# Mutating a minibinder against a 2'-5' RNA ligase family protein

The starting design was an 82-residue minibinder, modelled lying along a strand of its target and reaching over a nearby helix and loop. The target was a 2'-5' RNA ligase family protein from Micrococcus, possibly a single domain of it.

Target sequence: MPVDALELRLSAADDALVRDVWEALRAAGLPSQADHRSASNAPHVTLPSPAAPGGMITGDEAADAAAVVGPLLPAPLRVGGTVLFGRDRPTVAWLLEAQADLALAVERRAAQRDPTAFRPWIPHLSLARRVPRQDVGGVLAFVAPLTPREIVADRLLLWQPGPRTLTTLVAPSI

Starting design: NDYDEPPVTITADDVTYDFWLFYDKKTNVKWLDFIDDDDDDDDDFVFVFEGNPTGKSVRARILLGGKWVRVLITKDSVKVLN

The two are predicted to dock like this:
Amino acid sequence: MPVDALELRLSAADDALVRDVWEALRAAGLPSQADHRSASNAPHVTLPSPAAPGGMITGDEAADAAAVVGPLLPAPLRVGGTVLFGRDRPTVAWLLEAQADLALAVERRAAQRDPTAFRPWIPHLSLARRVPRQDVGGVLAFVAPLTPREIVADRLLLWQPGPRTLTTLVAPSI
Amino acid sequence: NDYDEPPVTITADDVTYDFWLFYDKKTNVKWLDFIDDDDDDDDDFVFVFEGNPTGKSVRARILLGGKWVRVLITKDSVKVLN
Repeated sequence: MPVDALELRLSAADDALVRDVWEALRAAGLPSQADHRSASNAPHVTLPSPAAPGGMITGDEAADAAAVVGPLLPAPLRVGGTVLFGRDRPTVAWLLEAQADLALAVERRAAQRDPTAFRPWIPHLSLARRVPRQDVGGVLAFVAPLTPREIVADRLLLWQPGPRTLTTLVAPSI
Repeated sequence: NDYDEPPVTITADDVTYDFWLFYDKKTNVKWLDFIDDDDDDDDDFVFVFEGNPTGKSVRARILLGGKWVRVLITKDSVKVLN
């Protein structure tokens, strides 16, 4: 079931860097996020989604997210390592570390919207999805020398997969 | 046969978790995958490398029951560090 998402998007330079890493994986014959051919496929960091009914984000909720997050952008995100999500065919991602003010603001907003949900924010940027076990080692070894120390998030978007709309909530300055 | 060896076990807060230890000989990468069970929460498993994943041993952390458990993994063993 498609679920609306709030996504941090990267500076132009770091967006290009990530797309180059995705393409390098694909060119090497390894699993890659570049294998996803959707026009909406872009480097991003998903903010925590509260367990809202229907998985929809309203205009008021989007405006609130923009008001909370906007003053904290542009934000550096330190690349703190590699994380695997899921069993059997994991997603391979960079683990990101947000500065304390952004992490706290994002997590407080999520907790206010659904205080019963226990869903810690694990900020990450996906490199490949549904990676077969035999390829996990190869993907990790390949990306290690390509991994930046830090990437910059400078915009916030709302993705609504139902209507297939992408709305800018916070644009980069100037 | 990657599964001939017995699973490795981690206990956190009196709950026991079983894992397969994977070792990729080509890259020397090691990680754990949750053996469990008959449930459908596969995408909740989180495994974080805390250092060079290709080393002789690797430090990692795993989210179990809402808590991080730190481990040291070799090609044939796991040790809890918490």

The structures and outcomes described here were all computed, and none was measured in the laboratory.

Binder residues F45, F47 and F49 formed backbone hydrogen bonds with the target's G86, L84 and T82, pairing the binder's fourth strand with the target as in a β-sheet. The binder's F22, D24, T27, V29 and W31 lay against the target helix that includes R133, G137 and A141. Binder residues D33 to I35 met the target loop around R87.

## Step 1: D2->N

D2->N left predicted binding about the same. The mutation removed a negative charge near the binder's N-terminus while preserving the size of the side chain. Neither aspartate nor asparagine made steady contact with the target, which probably explains the indifference. The starting design remained the best design so far.

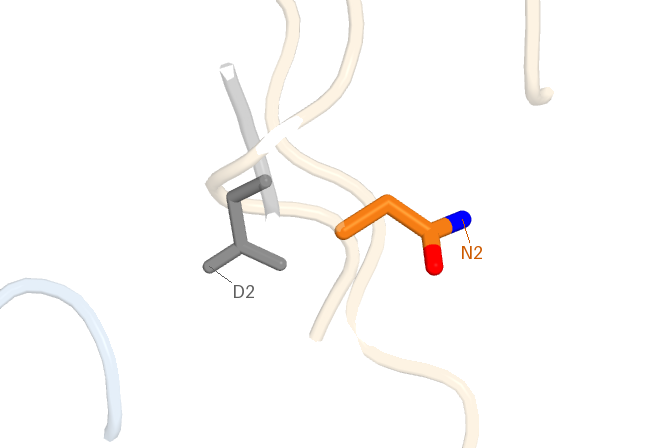
D2->N, with no target residue near enough to draw; in the close-ups, old side chains are gray, new ones orange and target residues blue. Throughout, dashed lines are the polar contacts of just the one model drawn; only those that persist from model to model count as bonds in the text.

## Step 2: V46->I

With V46->I, the design was predicted to bind about as well as before. Valine, on the binder's fourth strand, rested against the target's F85 and I122, and isoleucine did likewise. Both are hydrophobic, β-branched residues well suited to strands. The site apparently had room for the extra carbon but gained nothing from it, and valine stayed.

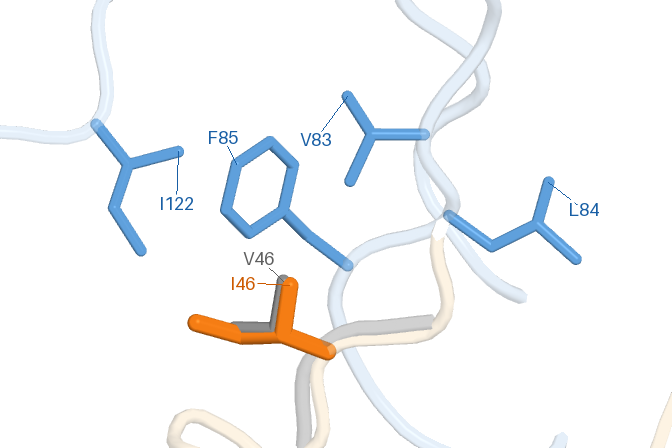
V46->I with the target's V83, L84, F85 and I122.

## Step 3: F49->A

The F49->A mutant was predicted to bind far worse. The phenylalanine ring had covered the target's T82, L84 and L140, spanning strand and helix. Alanine retained the backbone hydrogen bond to T82 but lost all that packing, and the binder's F45 also stopped packing against the target's G86.

New contacts from the binder's V29 and T54 to the target's A141 did not compensate. Strand pairing here evidently needed the support of a large side chain, and the mutation was discarded.

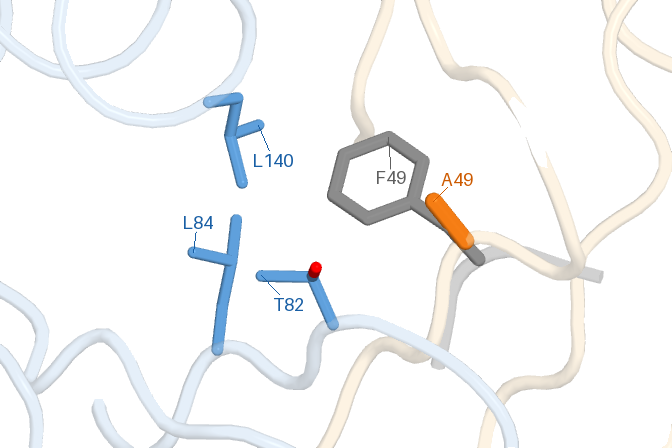
F49->A with the target's T82, L84 and L140.

## Step 4: T27->R

T27->R gave a design predicted to bind worse. From a binder loop, threonine had nestled against the target's G137 and A141. Arginine touched G137 and G138 instead, giving up A141. Glycine and alanine leave a helix face that a short side chain can approach closely, and they offer no countercharge to a long, basic one. That mismatch may explain the loss, and threonine was retained.

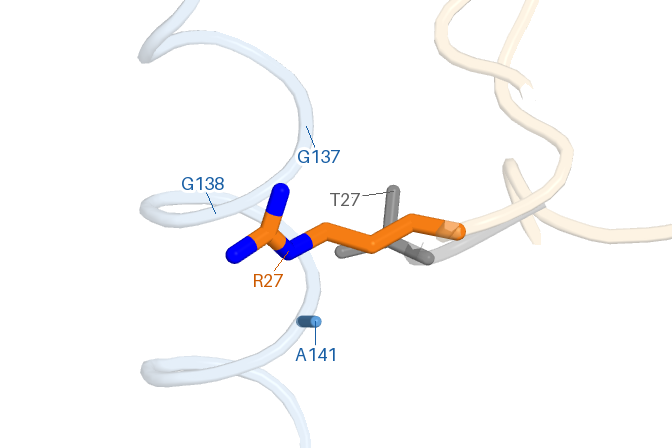
T27->R with the target's G137, G138 and A141.

## Step 5: F49->W

Predicted binding was essentially unchanged by F49->W. Tryptophan preserved both the backbone hydrogen bond to the target's T82 and the packing against T82, L84 and L140. Together with step 3, this suggested that the position needed enough bulk to cover the patch, and that either aromatic ring supplied it. Phenylalanine remained in place.

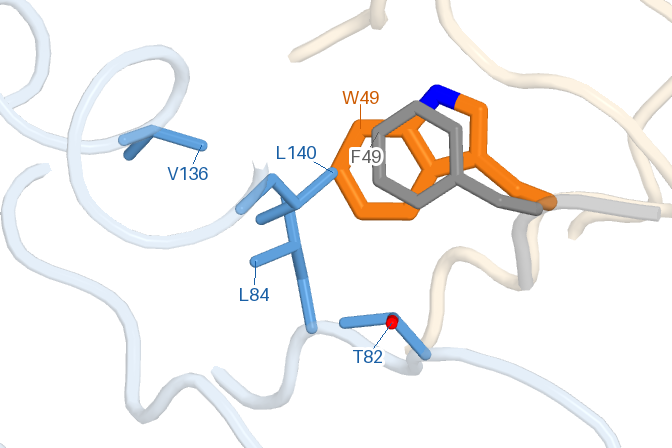
F49->W with the target's T82, L84, V136 and L140.

## Step 6: D36->P

The design carrying D36->P was predicted to bind better. Aspartate, in a binder loop, had only grazed the target's R87, whereas proline packed against it. Meanwhile the binder's F34 lost its own packing on R87.

An acid might seem the natural partner for arginine, but arginine also has a hydrocarbon stem against which a nonpolar ring can lie. Proline restricts the backbone too, and may have steadied this aspartate-rich loop. The mutant became the best design so far, and P36 was carried into the following steps.

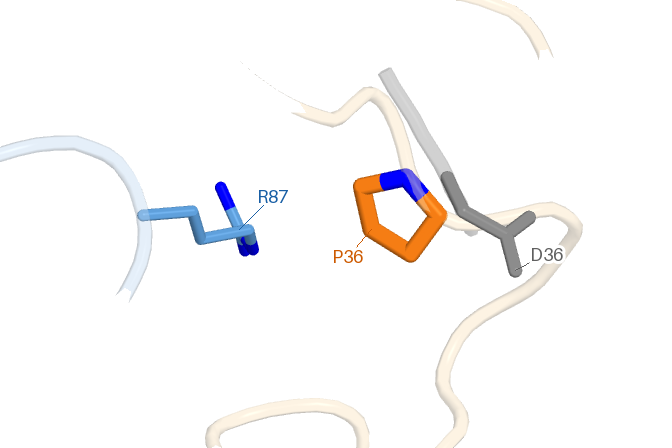
D36->P with the target's R87.

## Step 7: V46->D

After V46->D, the binder was predicted to bind far worse. Valine had packed against the target's F85 and I122; with aspartate, the complex could not be modelled with confidence, so no new contacts could be assigned. Burying a carboxylate against nonpolar groups is costly, and aspartate is also a poor strand former. Either effect would fit the earlier tolerance of isoleucine. The mutation was rejected.

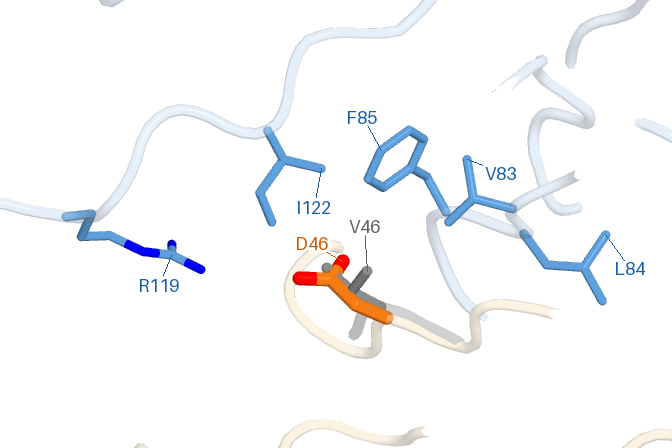
V46->D with the target's V83, L84, F85, R119 and I122.

## Step 8: R61->Y

R61->Y was predicted to make binding worse. Arginine, on the binder's fifth strand, had only brushed the target's L95, and tyrosine made no lasting contact with the target. So marginal a contact did little to explain the result. An indirect effect of exchanging a flexible cation for an aromatic ring was possible, and arginine was kept.

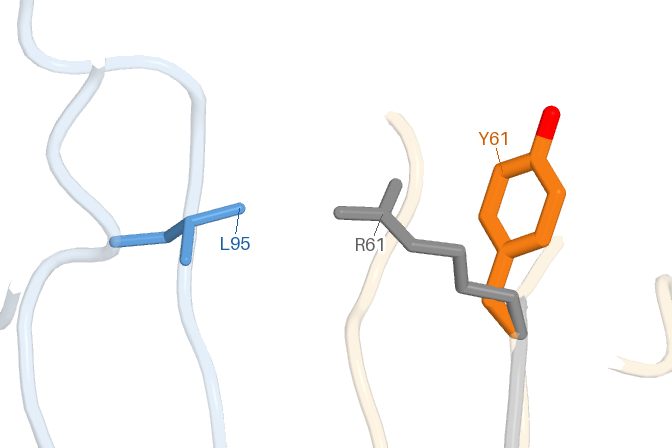
R61->Y with the target's L95.

## Step 9: D33->M

Replacing the aspartate on the binder's third strand, D33->M, produced a design predicted to bind worse. Aspartate had packed against the target's R87, formed a hydrogen bond to the backbone of D88 and made a salt bridge with R133. Methionine still touched R87 and also reached P90, but lost the polar interactions.

The carboxylate had linked the target's loop and helix, a role that added nonpolar contact apparently could not replace. D33 therefore stayed.

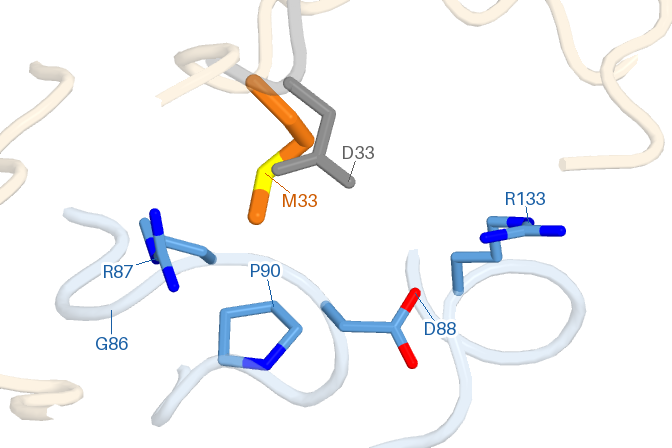
D33->M with the target's G86, R87, D88, P90 and R133.

## Step 10: F47->A

For F47->A, the prediction was far worse binding. Phenylalanine had sat in the middle of the paired strand, hydrogen-bonded through its backbone to the target's L84 and packed against the same residue. The alanine mutant had no reliable placement on the target.

Alanine can make the same backbone bonds in principle, so the missing ring was the likely cause, whether through lost cover for L84 or weaker support for the binder's own fold. The mutation was dropped.

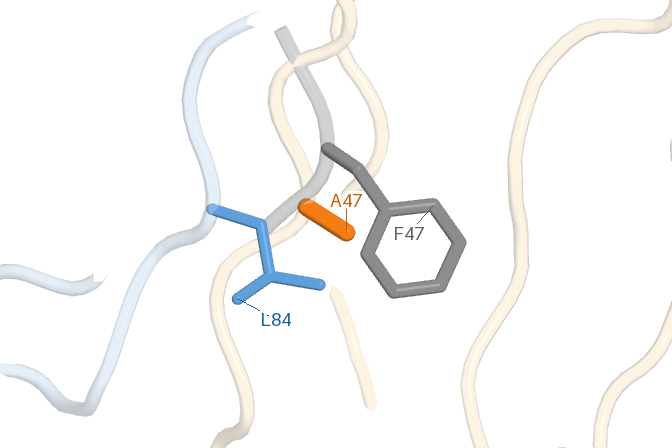
F47->A with the target's L84.

## Step 11: F22->I

F22->I yielded a design predicted to bind better. Phenylalanine, on the binder's second strand, had packed against the target's R133, while isoleucine scarcely reached it. Contacts appeared elsewhere: the binder's Y3 packed against the target's Q134, E5 formed a salt bridge with R133, and F34 regained its packing on R87.

The smaller side chain may have eased crowding around R133, or its β-branching may have suited the strand. Direct contact did not account for the gain. This design, with both P36 and I22, became the best design so far.

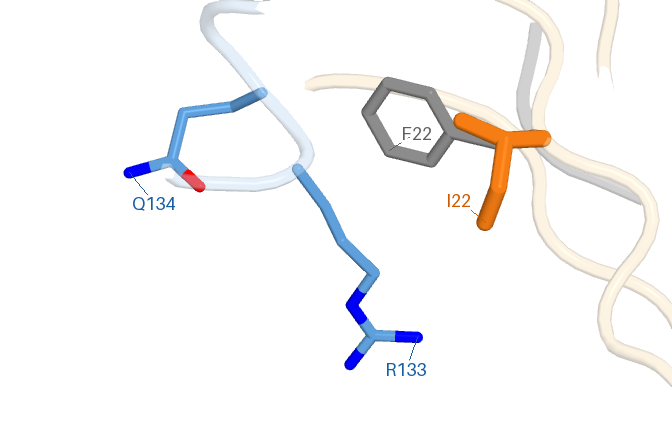
F22->I with the target's R133 and Q134.

## Step 12: Y3->R

Y3->R made no appreciable difference to predicted binding. Tyrosine had lain against the target's Q134. Arginine instead placed a positive charge near the target's R133, and the salt bridge from the binder's E5 to R133 disappeared. Both changes would normally be unfavorable, so their lack of effect suggested that the binder's N-terminal loop contributed little. Tyrosine was retained.

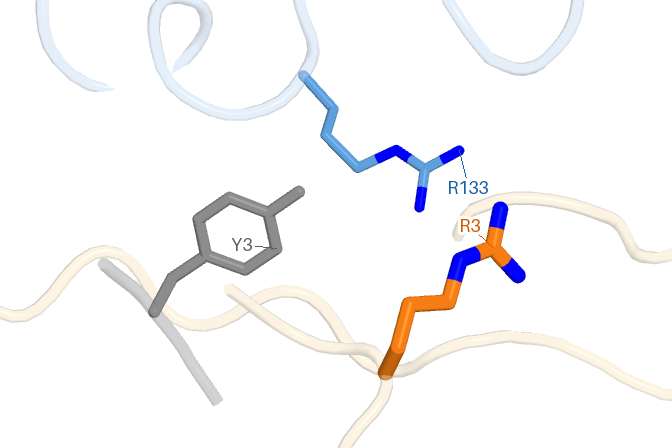
Y3->R with the target's R133, the old binder overlaid on the new pose.

## Step 13: D2->N

Tried again in the design containing P36 and I22, D2->N was predicted to bind about equally well. Neither side chain had a steady partner on the target. The binder's Y3 shifted from the target's Q134 to R133, where it packed and formed a hydrogen bond, and the E5 salt bridge was lost. The N-terminus seemed able to adopt different arrangements of similar value, and the mutation was not kept.

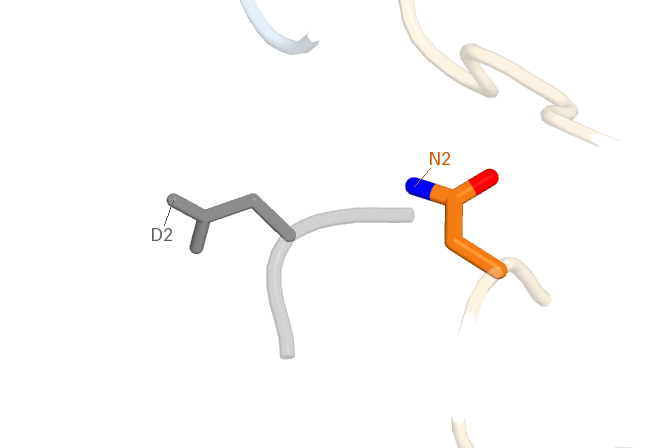
D2->N, with the old binder overlaid on the new pose and no target residue near enough to draw.

## Step 14: F34->I

Predicted binding held level with F34->I. At this position on the binder's third strand, isoleucine packed against the target's R87 as phenylalanine had, and the binder's I22 came into closer contact with the target's R133. An aromatic ring thus appeared unnecessary for the contact with R87. With no clear gain, F34 stayed.

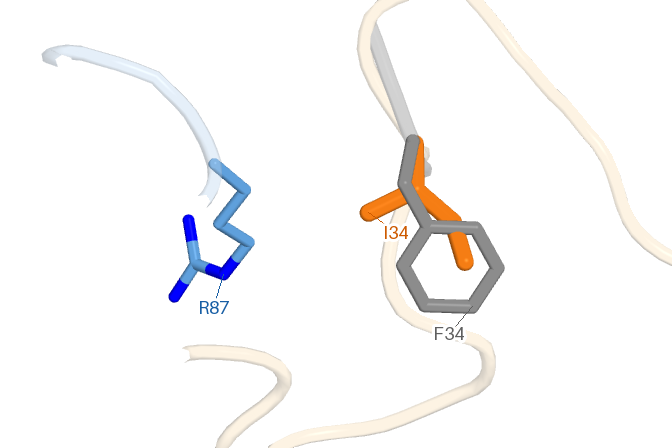
F34->I with the target's R87.

## Step 15: R61->K

The R61->K mutant was predicted to bind much like the best design so far. Lysine lost arginine's faint contact with the target's L95 and gained no steady replacement. Tyrosine had lost the same contact in step 8 and fared worse, so L95 was unlikely to be the deciding factor. A flexible, positive side chain may suit the position, although the two mutations were made in slightly different designs. Arginine remained.

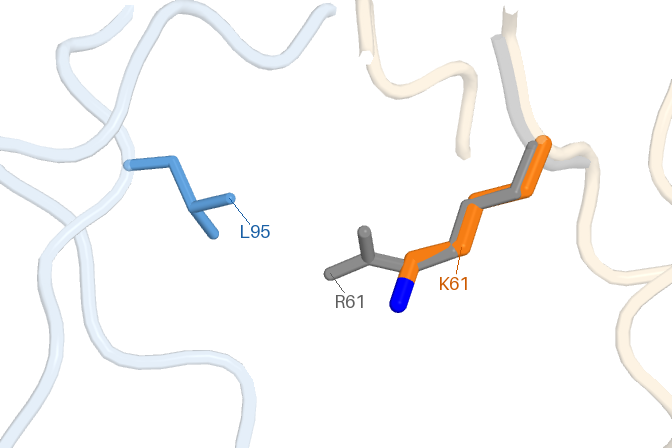
R61->K with the target's L95.

## Step 16: D44->Y

D44->Y was predicted to bind neither better nor worse. Aspartate, in the loop before the binder's fourth strand, had formed a salt bridge with the target's R119, and tyrosine packed against that arginine instead. The binder's Y3 and E5 lost their contacts with the target's Q134 and R133. Packing may have substituted for charge pairing, or this site may have mattered little. The mutation was not adopted.

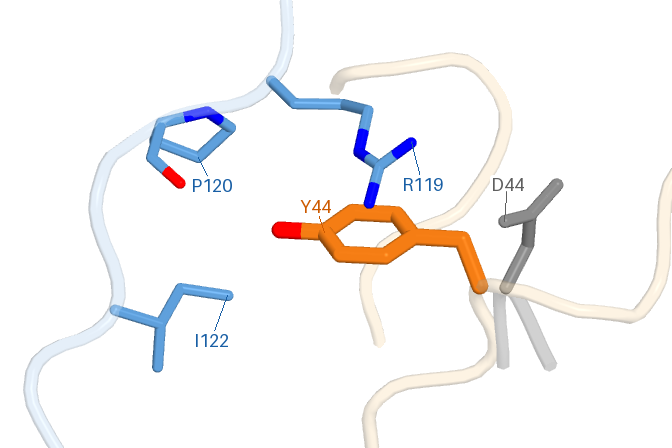
D44->Y with the target's R119, P120 and I122.

## The final design

The best design overall was the one from step 11, carrying D36->P + F22->I. It was predicted to bind better than the starting design, and its interface was modelled with confidence.

Final design: NDYDEPPVTITADDVTYDFWLIYDKKTNVKWLDFIPDDDDDDDDFVFVFEGNPTGKSVRARILLGGKWVRVLITKDSVKVLN

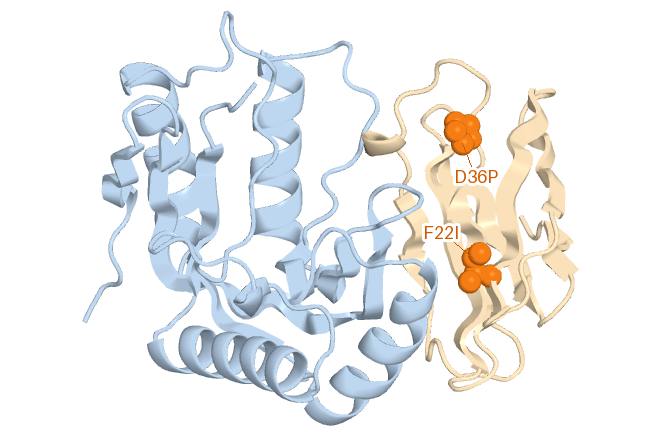
The final complex, with the target in pale blue, the binder in pale orange and the side chains changed by D36->P + F22->I as orange spheres.

## What the target wants from a binder

The predictions favored a binder strand paired with the target from T82 to G86 and backed by hydrophobic side chains. Binder position 46 suited valine or isoleucine against the target's F85 and I122. Position 47 suited phenylalanine over L84, and position 49 phenylalanine or tryptophan over T82, L84 and L140. The binder's V29, W31 and V48 packed nearby in both the starting and final designs, though none was mutated.

Around this core, the predictions favored aspartate at binder position 33, linking the target's R133 and the D88 backbone, and a compact threonine at 27 against G137 and A141. Proline was preferred to aspartate at 36, beside the target's R87, and isoleucine to phenylalanine at 22, near R133. Binder positions 2, 3, 34 and 44 tolerated the replacements tried, and 61 accepted arginine or lysine.

The changes to avoid above all were aspartate at binder position 46 and alanine at 47 or 49. Arginine at 27, methionine at 33 and tyrosine at 61 carried smaller but clear costs in predicted binding.